The starting design was an 81-residue minibinder, modeled against a largely helical face of a DUF2383 domain-containing protein from Alphaproteobacteria.

Target sequence: MTTTNFSQLLLVALDDLREGRRSLACRMQKVAVATNDAVTRETFRTLITRSNEEANILGQMLGDPDGKPNLWANGIMDDALRDVASTAQGRVRDVAVIGAIRKFLAADIVSLETAIALDQYEGAAKNQALNAFRQQARDTDHLLRERLAELTRSLAGE

Starting binder sequence: MSDKDEKTEKILVKVIAPLSKLGLKLAYLASMGKKDSKKFKKALKLFEKYLKIAKKLAKKNPSGKKIVKSQAKQVKDILKS

Predicted complex (target, then binder):
Amino acid sequence: MTTTNFSQLLLVALDDLREGRRSLACRMQKVAVATNDAVTRETFRTLITRSNEEANILGQMLGDPDGKPNLWANGIMDDALRDVASTAQGRVRDVAVIGAIRKFLAADIVSLETAIALDQYEGAAKNQALNAFRQQARDTDHLLRERLAELTRSLAGE
Amino acid sequence: MSDKDEKTEKILVKVIAPLSKLGLKLAYLASMGKKDSKKFKKALKLFEKYLKIAKKLAKKNPSGKKIVKSQAKQVKDILKS
């Protein structure tokens, strides 16, 4: 099956966003329970809830119950779970999984920007929802970036 | 960051979850042209209630302040559209 126009590509992009959210929500609970930093862990739990809600909204936009696997999301979440398995519990693991999830958020923001551009070309019917998804991803990344800095901050005077 | 500040930040993240859910609902309803609906008005009222709580929790938390401000701006932009 070949995608030949922007209308078709928008549907592909929306499906990709939905399946990415499903992949994250399905796999993130394991990451969250393994996370030692309480603020980071709660941020991950919020991300699970939000990803499920956003996937539901995207499903309503698409009207199709099932989509194709999101390969980059599955790969990034595979790496996140490998990081859980290969690191000692504590700050080492926390930093590793923060990095993995920030990679997910960066890829998701790129995907969202593409979908927003396509939606604008196609009449902007979904733009308010897609912009909300983008801002939520940016907010989550900001919080995790601050936690990364906090968890790697040399203790003053050590 | 003190232990009290970290505990406050954890609680703030828990309040952000319902705030975010309501923000998404408002954005979706606006996309469907339903800003005058009872569902939208009800969600907005509840959003403002959680926003007030989140602002109090974020008062001495710069990271939380930025997120709370971002949530408020998102809904303000929806109302203007």
């Amino acid at each position: 099956m070949t995608t030949t126009n922007f209308s078709q590509l928008l549907l592909v992009a929306l499906d990709d966003l939905r399946e990415g959210r499903r992949s994250l929500a399905c796999r993130m609970q394991k990451v969250a329970v393994a996370t030692n930093d309480a603020v980071t862990r709660e941020t991950f739990r919020t991300l699970i809830t939000r990803s499920n809600e956003e996937a539901n909204i995207l499903g309503q936009m698409l009207g199709d119950p099932d989509g194709k696997p999101n390969l980059w999301a599955n790969g990034i979440m595979d790496d996140a779970l490998r990081d859980v398995a290969s690191t000692a519990q504590g700050r080492v693991r926390d930093v590793a999984v923060i990095g993995a999830i920030r990679k997910f958020l960066a890829a998701d923001i790129v995907s969202l920007e593409t979908a927003i551009a396509l939606d604008q070309y196609e009449g902007a019917a979904k733009n308010q929802a897609l912009n909300a998804f983008r801002q939520q991803a940016r907010d989550t990344d900001h919080l995790l970036r601050e936690r990364l800095a906090e968890l790697t901050r040399s203790l003053a005077g050590e | 960051m003190s232990d009290k500040d970290e505990k406050t930040e954890k609680i703030l993240v828990k309040v952000i979850a319902p705030l975010s859910k309501l923000g998404l609902k408002l954005a979706y309803l606006a996309s469907m042209g339903k800003k005058d609906s009872k569902k939208f008005k009800k969600a907005l009222k509840l959003f403002e209630k959680y926003l007030k709580i989140a602002k109090k929790l974020a008062k001495k938390n710069p990271s939380g302040k930025k997120i709370v401000k971002s949530q408020a701006k998102q809904v303000k932009d929806i109302l203007k559209s």

The binder's first helix ran along the target from Val39 and Glu42, past Thr46 and Glu54, to Ile57 and Met61. Its third helix lay against the target's stretch from Ala132 to Leu143, making hydrogen bonds to Gln135, Gln136 and Asp139. All structures and binding effects described here were computed, and none was tested by experiment. Each variant was made from, and compared with, the best design so far, called the baseline.

Ser63Lys lengthened a third-helix residue of the binder that only grazed the target's His142, Leu143 and Glu146. The edit was predicted to weaken binding. The lysine formed a salt bridge with target Glu150 but also came close to the positive Arg153. That repulsion, or the extra bulk, may have outweighed the new pairing, and the serine was kept.

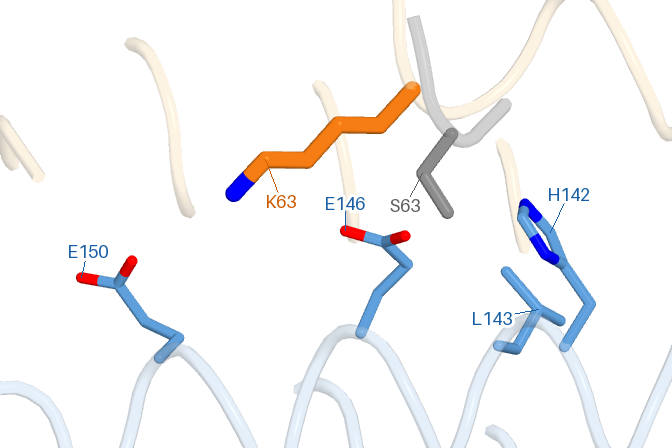
Ser63Lys beside target His142, Leu143, Glu146 and Glu150, with the old side chain in gray, the new one in orange and the target's residues in blue. Throughout, dashed lines are the polar contacts of just the one model drawn; the text counts only contacts that most of the models share.

Glu6His, in the binder's first helix, replaced a glutamate that formed a salt bridge with target Arg147 while sitting near the like-charged Asp37. Against the baseline, this variant was predicted to be a poorer binder. The histidine found no lasting contact with the target, so giving up the attraction probably cost more than relieving the repulsion returned.

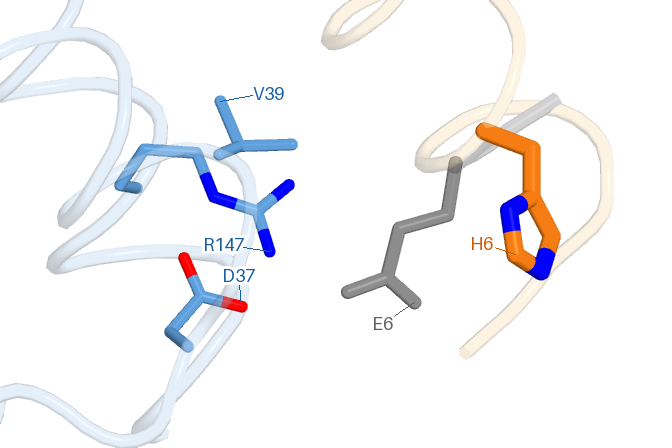
Glu6His with the target's Asp37, Val39 and Arg147.

Leu24Asp put a short acidic side chain in the first helix, where leucine had rested against target Glu54 and Phe133. The binder bearing it was modeled to engage the target far more tightly than the baseline did. Aspartate kept those neighbors and added a hydrogen bond to target Gln136. Nearby, binder Ser20 exchanged its earlier hydrogen bond to Gln136 for a backbone one and close packing, while binder Lys21 lost its salt bridge to target Glu53. The polar fit around Gln136 apparently outweighed both that loss and the like charge of Glu54. This variant became the baseline.

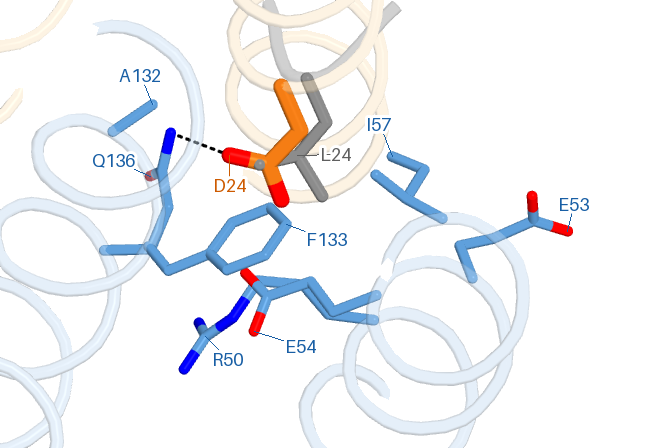
Leu24Asp among target residues including Glu53, Glu54, Phe133 and Gln136.

Ser63Glu changed a binder serine that, in the new baseline, was hydrogen-bonded to target His142. The model suggested that affinity was far lower than before. The variant could not be placed reliably on the target, so there were no contacts to interpret, though a long, charged side chain may fit poorly here whatever its sign.

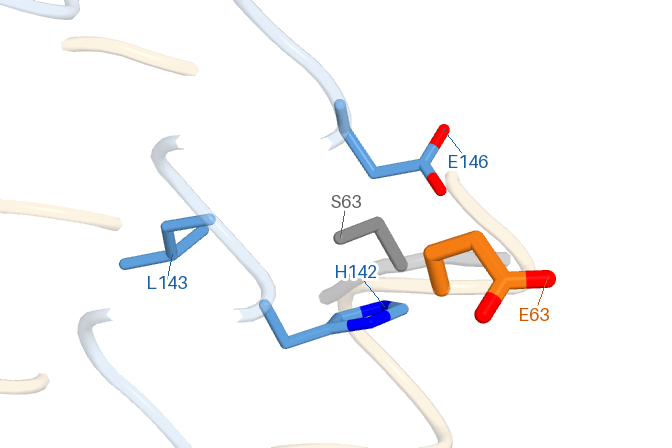
Ser63Glu laid onto the earlier design's pose, beside target His142, Leu143 and Glu146.

Asp24Ala trimmed the binder aspartate that lay against target Glu54 and Phe133 and bonded to Gln136. There was reason to expect much weaker binding, and no dependable bound arrangement emerged. Alanine removes the repulsion from Glu54, but its methyl group fills less space and cannot form a hydrogen bond, which plausibly mattered more.

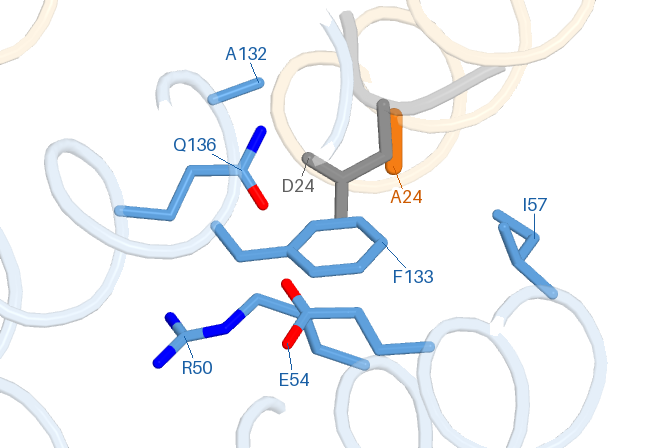
Asp24Ala with nearby target residues, including Glu54, Phe133 and Gln136.

Tyr28Leu replaced a first-helix ring that covered target Ile57, Gln60, Met61 and Ala129 and made a hydrogen bond to Gln60. Predicted binding was essentially unchanged. Leucine retained only the contact with Ile57, but binder Ser20 regained its earlier hydrogen bond to target Gln136, and binder Lys21 its salt bridge to target Glu53. These gains may have offset the smaller footprint. With no clear advantage to leucine, the baseline kept its tyrosine.

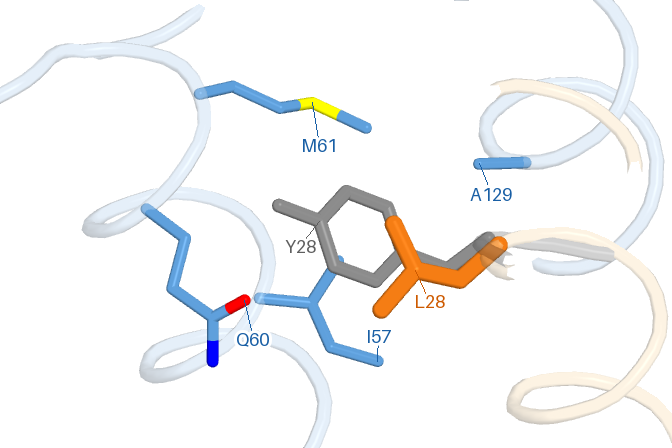
Tyr28Leu with the target's Ile57, Gln60, Met61 and Ala129.

Ser70His introduced a ring in the binder's third helix, where serine was hydrogen-bonded to target Gln135 and Asp139. Relative to the baseline, the result was predicted to be a far poorer binder. Its position on the target was left uncertain. Histidine can form hydrogen bonds too, but it was probably too large to make them in the space that suited a hydroxyl group.

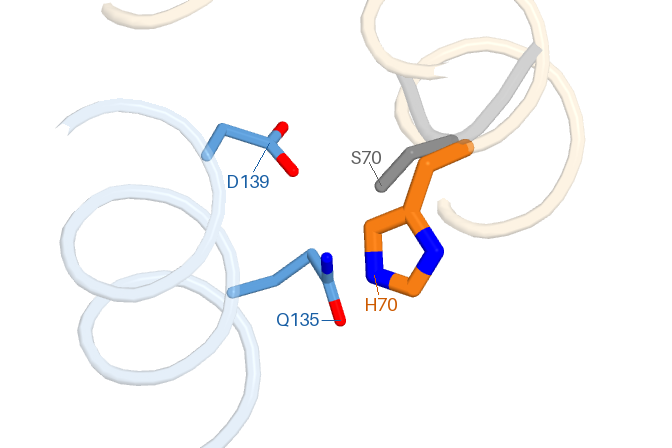
Ser70His superimposed on the earlier design's pose, with target Gln135 and Asp139.

Lys10Val exchanged a first-helix lysine that leaned on target Glu42 and lay near the positive Arg41. The binder carrying valine was expected to hold the target more tightly than the baseline did. The new side chain nestled against target Ala38, Val39 and Glu42. A compact nonpolar group likely suited this small hydrophobic patch while also removing the repulsion from Arg41. The edit joined Leu24Asp in the baseline.

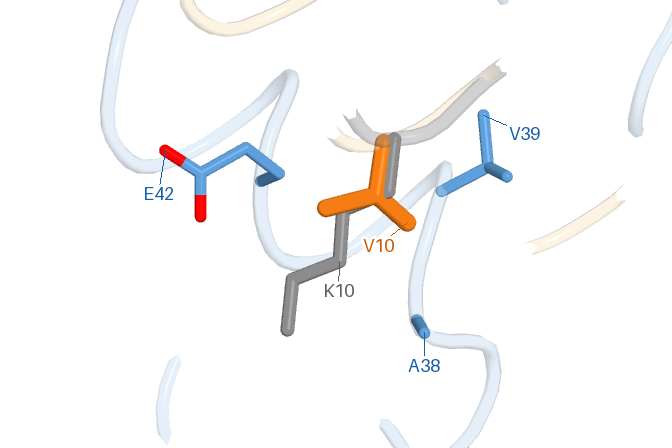
Lys10Val next to target Ala38, Val39 and Glu42.

Ser63Ala removed the hydroxyl from a binder serine that now bonded to target His142 and rested against Glu146. The model left affinity about where it was. Alanine lost the hydrogen bond but stayed in contact with Glu146, suggesting that small size mattered more here than the bond itself. Serine remained in the baseline.

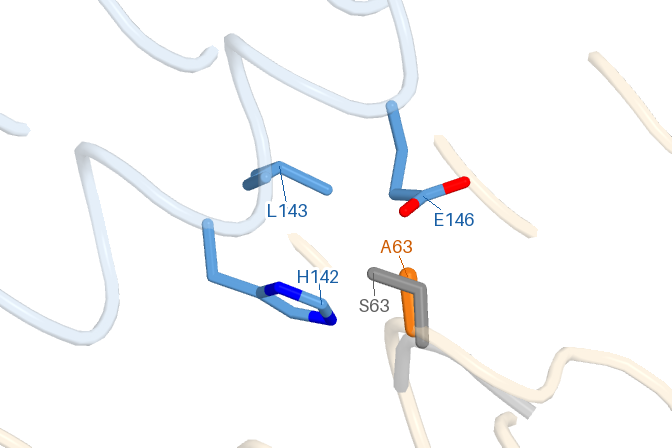
Ser63Ala with the target's His142, Leu143 and Glu146.

Gly23Ser added a side chain at a first-helix position that had only slight contact with target Ala132. Binding was expected to be neither appreciably stronger nor weaker. The serine merely brushed target Gln136, and binder Ser20 stopped packing against that residue. The position seemed too marginal for a small polar group to contribute, and the edit was not carried forward.

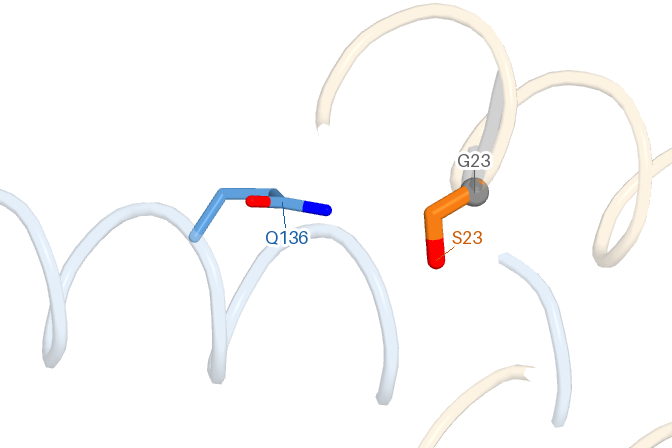
Gly23Ser near the target's Gln136.

Glu9Ala shortened a first-helix glutamate that lay against target Val39 and formed a salt bridge with Arg147. The edit left computed binding roughly unchanged. Alanine gave up the salt bridge and hardly reached Val39. An ion pair can be worth little when water competes for both charges, and alanine's preference for helices may also have compensated. The glutamate stayed.

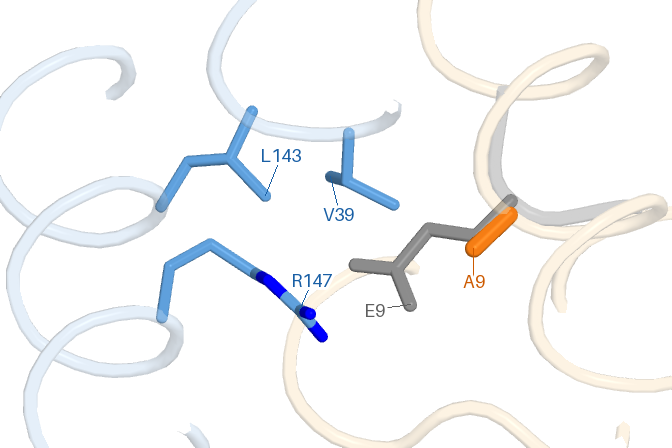
Glu9Ala beside target Val39, Leu143 and Arg147.

Glu9Pro replaced the same binder glutamate, with its contacts to target Val39 and Arg147. Compared with the baseline, this was predicted to be a much poorer binder. Like alanine, proline only skimmed Val39, but its neighbors also shifted. Binder Lys7 approached the like-charged target Arg147, binder Thr8 met target Leu143, and binder Glu6 was no longer near target Asp37. Since alanine had been tolerated, the likely cause was distortion of the helix by proline, which lacks a backbone amide hydrogen.

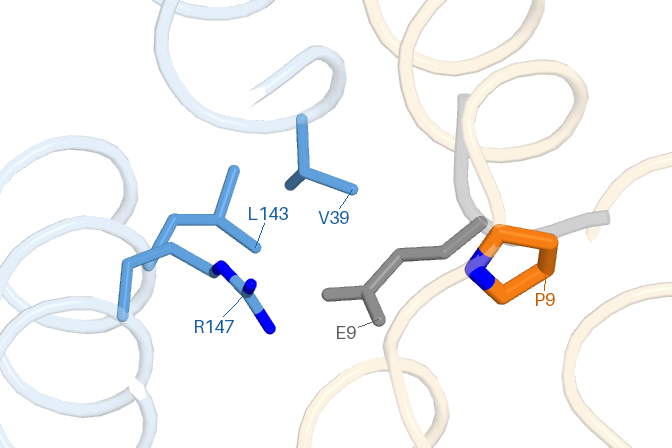
Glu9Pro with the target's Val39, Leu143 and Arg147.

Asp24Asn put a neutral amide in place of the binder carboxylate that touched target Glu54 and Phe133 and bonded to Gln136. In the model, this variant engaged the target about as tightly as the baseline. Asparagine preserved the Gln136 bond and the Phe133 contact and formed a hydrogen bond to Glu54, while binder Ser20 gained one to target Gln136. The position therefore appeared to need a short hydrogen-bonding group more than a negative charge. The contacts did not explain why the added bonds brought no gain, and aspartate was retained.

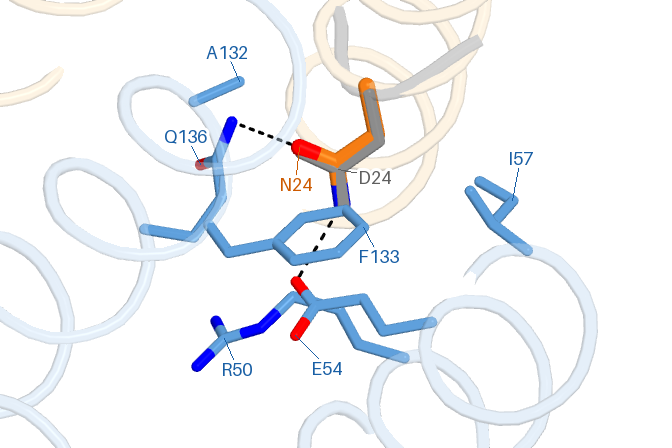
Asp24Asn among target residues including Arg50, Glu54, Phe133 and Gln136.

Ser63Lys was then made in the current baseline, where the binder's serine bonded to target His142 and touched Glu146. The model put affinity far lower than before. This time no trustworthy placement was found, so contacts could not explain why the penalty was larger than in the starting design. The direction was again consistent with a preference for small residues here.

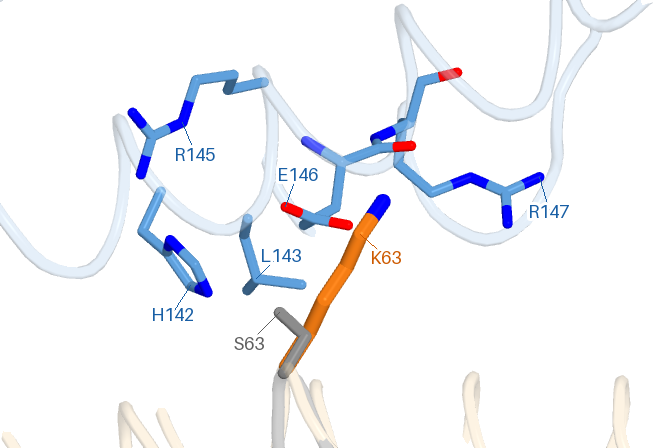
Ser63Lys laid onto the earlier design's pose, with target His142, Leu143, Arg145, Glu146 and Arg147.

Asp24Leu restored the binder's original residue in place of the aspartate that bonded to target Gln136 and sat against Glu54 and Phe133. There was reason to expect far weaker binding. Leucine packed against target Arg50, Glu54, Ala132 and Phe133 but could not bond to Gln136, and binder Ser20 reverted to its starting interaction. Broader packing seemed a poor substitute for the polar arrangement, even with Val10 present in the binder.

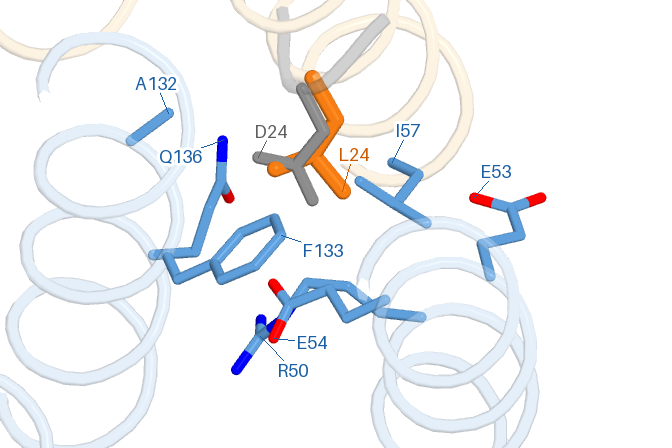
Asp24Leu with surrounding target residues, including Arg50, Glu54, Ala132, Phe133 and Gln136.

Gln74Thr placed a shorter, branched residue in the third helix, where glutamine rested on target Ala132. The edit was predicted to leave binding much the same. Threonine also reached Ala132, suggesting that this contact did not depend on glutamine's length or its amide. The baseline was unchanged.

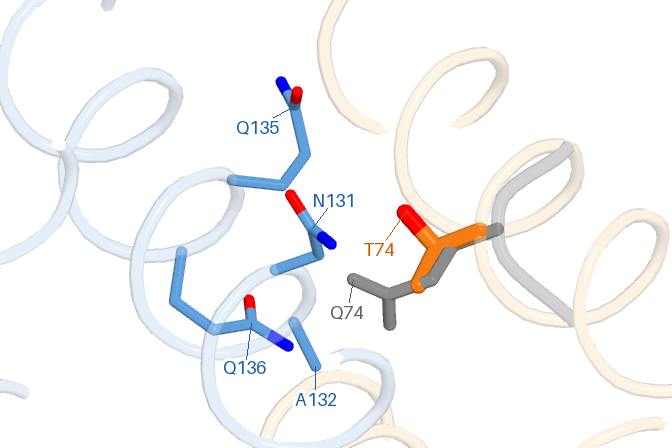
Gln74Thr beside target Asn131, Ala132, Gln135 and Gln136.

Ser70Leu substituted a nonpolar side chain for the binder serine that bonded to target Gln135 and Asp139. Against the baseline, the prediction was for a far poorer binder. Leucine made only glancing contact with those residues, and in the binder's first helix Ser20 and Asp24 lost their hold on target Gln136. As with histidine, bulk was a likely problem, here apparently disturbing the seating of the neighboring helix as well.

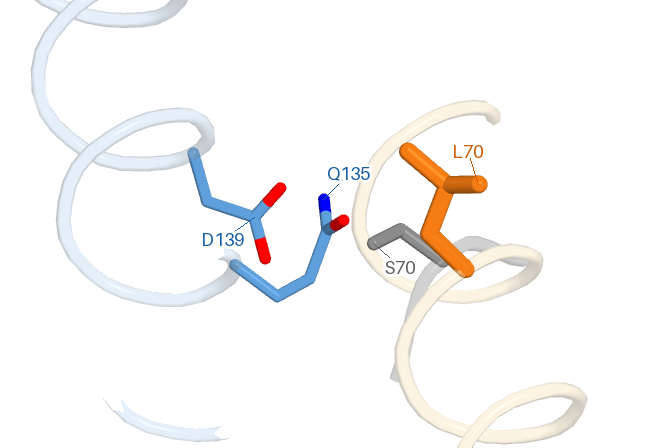
Ser70Leu with the target's Gln135 and Asp139.

Ser31Leu enlarged a residue late in the binder's first helix that made a backbone hydrogen bond to target Gln128. The binder bearing it was computed to engage the target far less tightly than the baseline did. That bond disappeared as leucine settled against target Ala125 and Lys126, and binder Ala27 came to rest on target Gln128. The larger side chain may have shifted this end of the helix, with the new loop contacts offering too little in return.

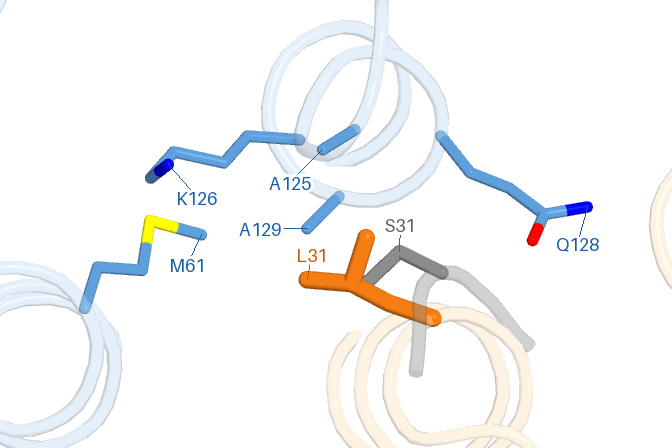
Ser31Leu among target Met61, Ala125, Lys126, Gln128 and Ala129.

The best design overall carried Leu24Asp and Lys10Val. It was predicted to bind far better than the starting design, and its interface was modeled with confidence.

Final binder sequence: MSDKDEKTEVILVKVIAPLSKLGDKLAYLASMGKKDSKKFKKALKLFEKYLKIAKKLAKKNPSGKKIVKSQAKQVKDILKS

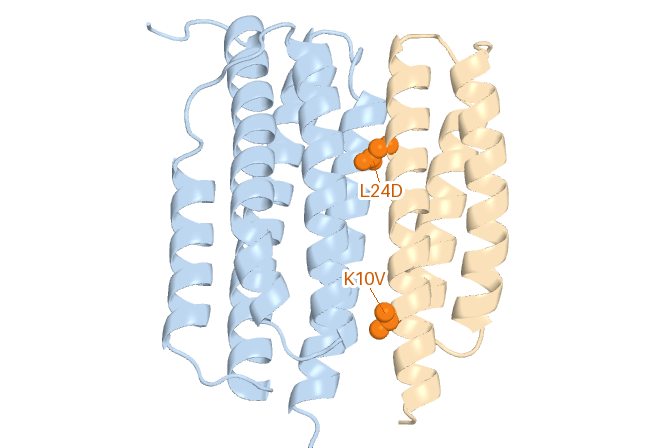
The whole final complex, with the target in pale blue, the binder in pale orange and the side chains changed by Lys10Val and Leu24Asp as orange spheres.

Taken together, the predictions favored a binder with a polar center facing the target's Gln135, Gln136 and Asp139. Binder position 24 did best with a short side chain able to bond to target Gln136 while touching Phe133, and aspartate and asparagine served about equally. Binder position 70 favored serine, bonded to target Gln135 and Asp139. The binder's Ser20 and Gln71 belonged to the same network, although neither was varied. Away from the center, the models preferred compact, nonpolar valine to lysine at binder position 10, against target Ala38 and Val39, along with a small residue at binder position 63, serine over leucine at 31 and glutamate over histidine at 6.

The binder tolerated Glu9Ala, Gly23Ser, Tyr28Leu and Gln74Thr individually, without predicted benefit. The models disfavored leucine or alanine at its position 24, long charged residues at 63, bulky ones at 70 and proline within the helix at 9. On this target, extra packing or a new salt bridge did not by itself improve predicted binding, and the largest gain came with a short polar side chain that reached the target's Gln136.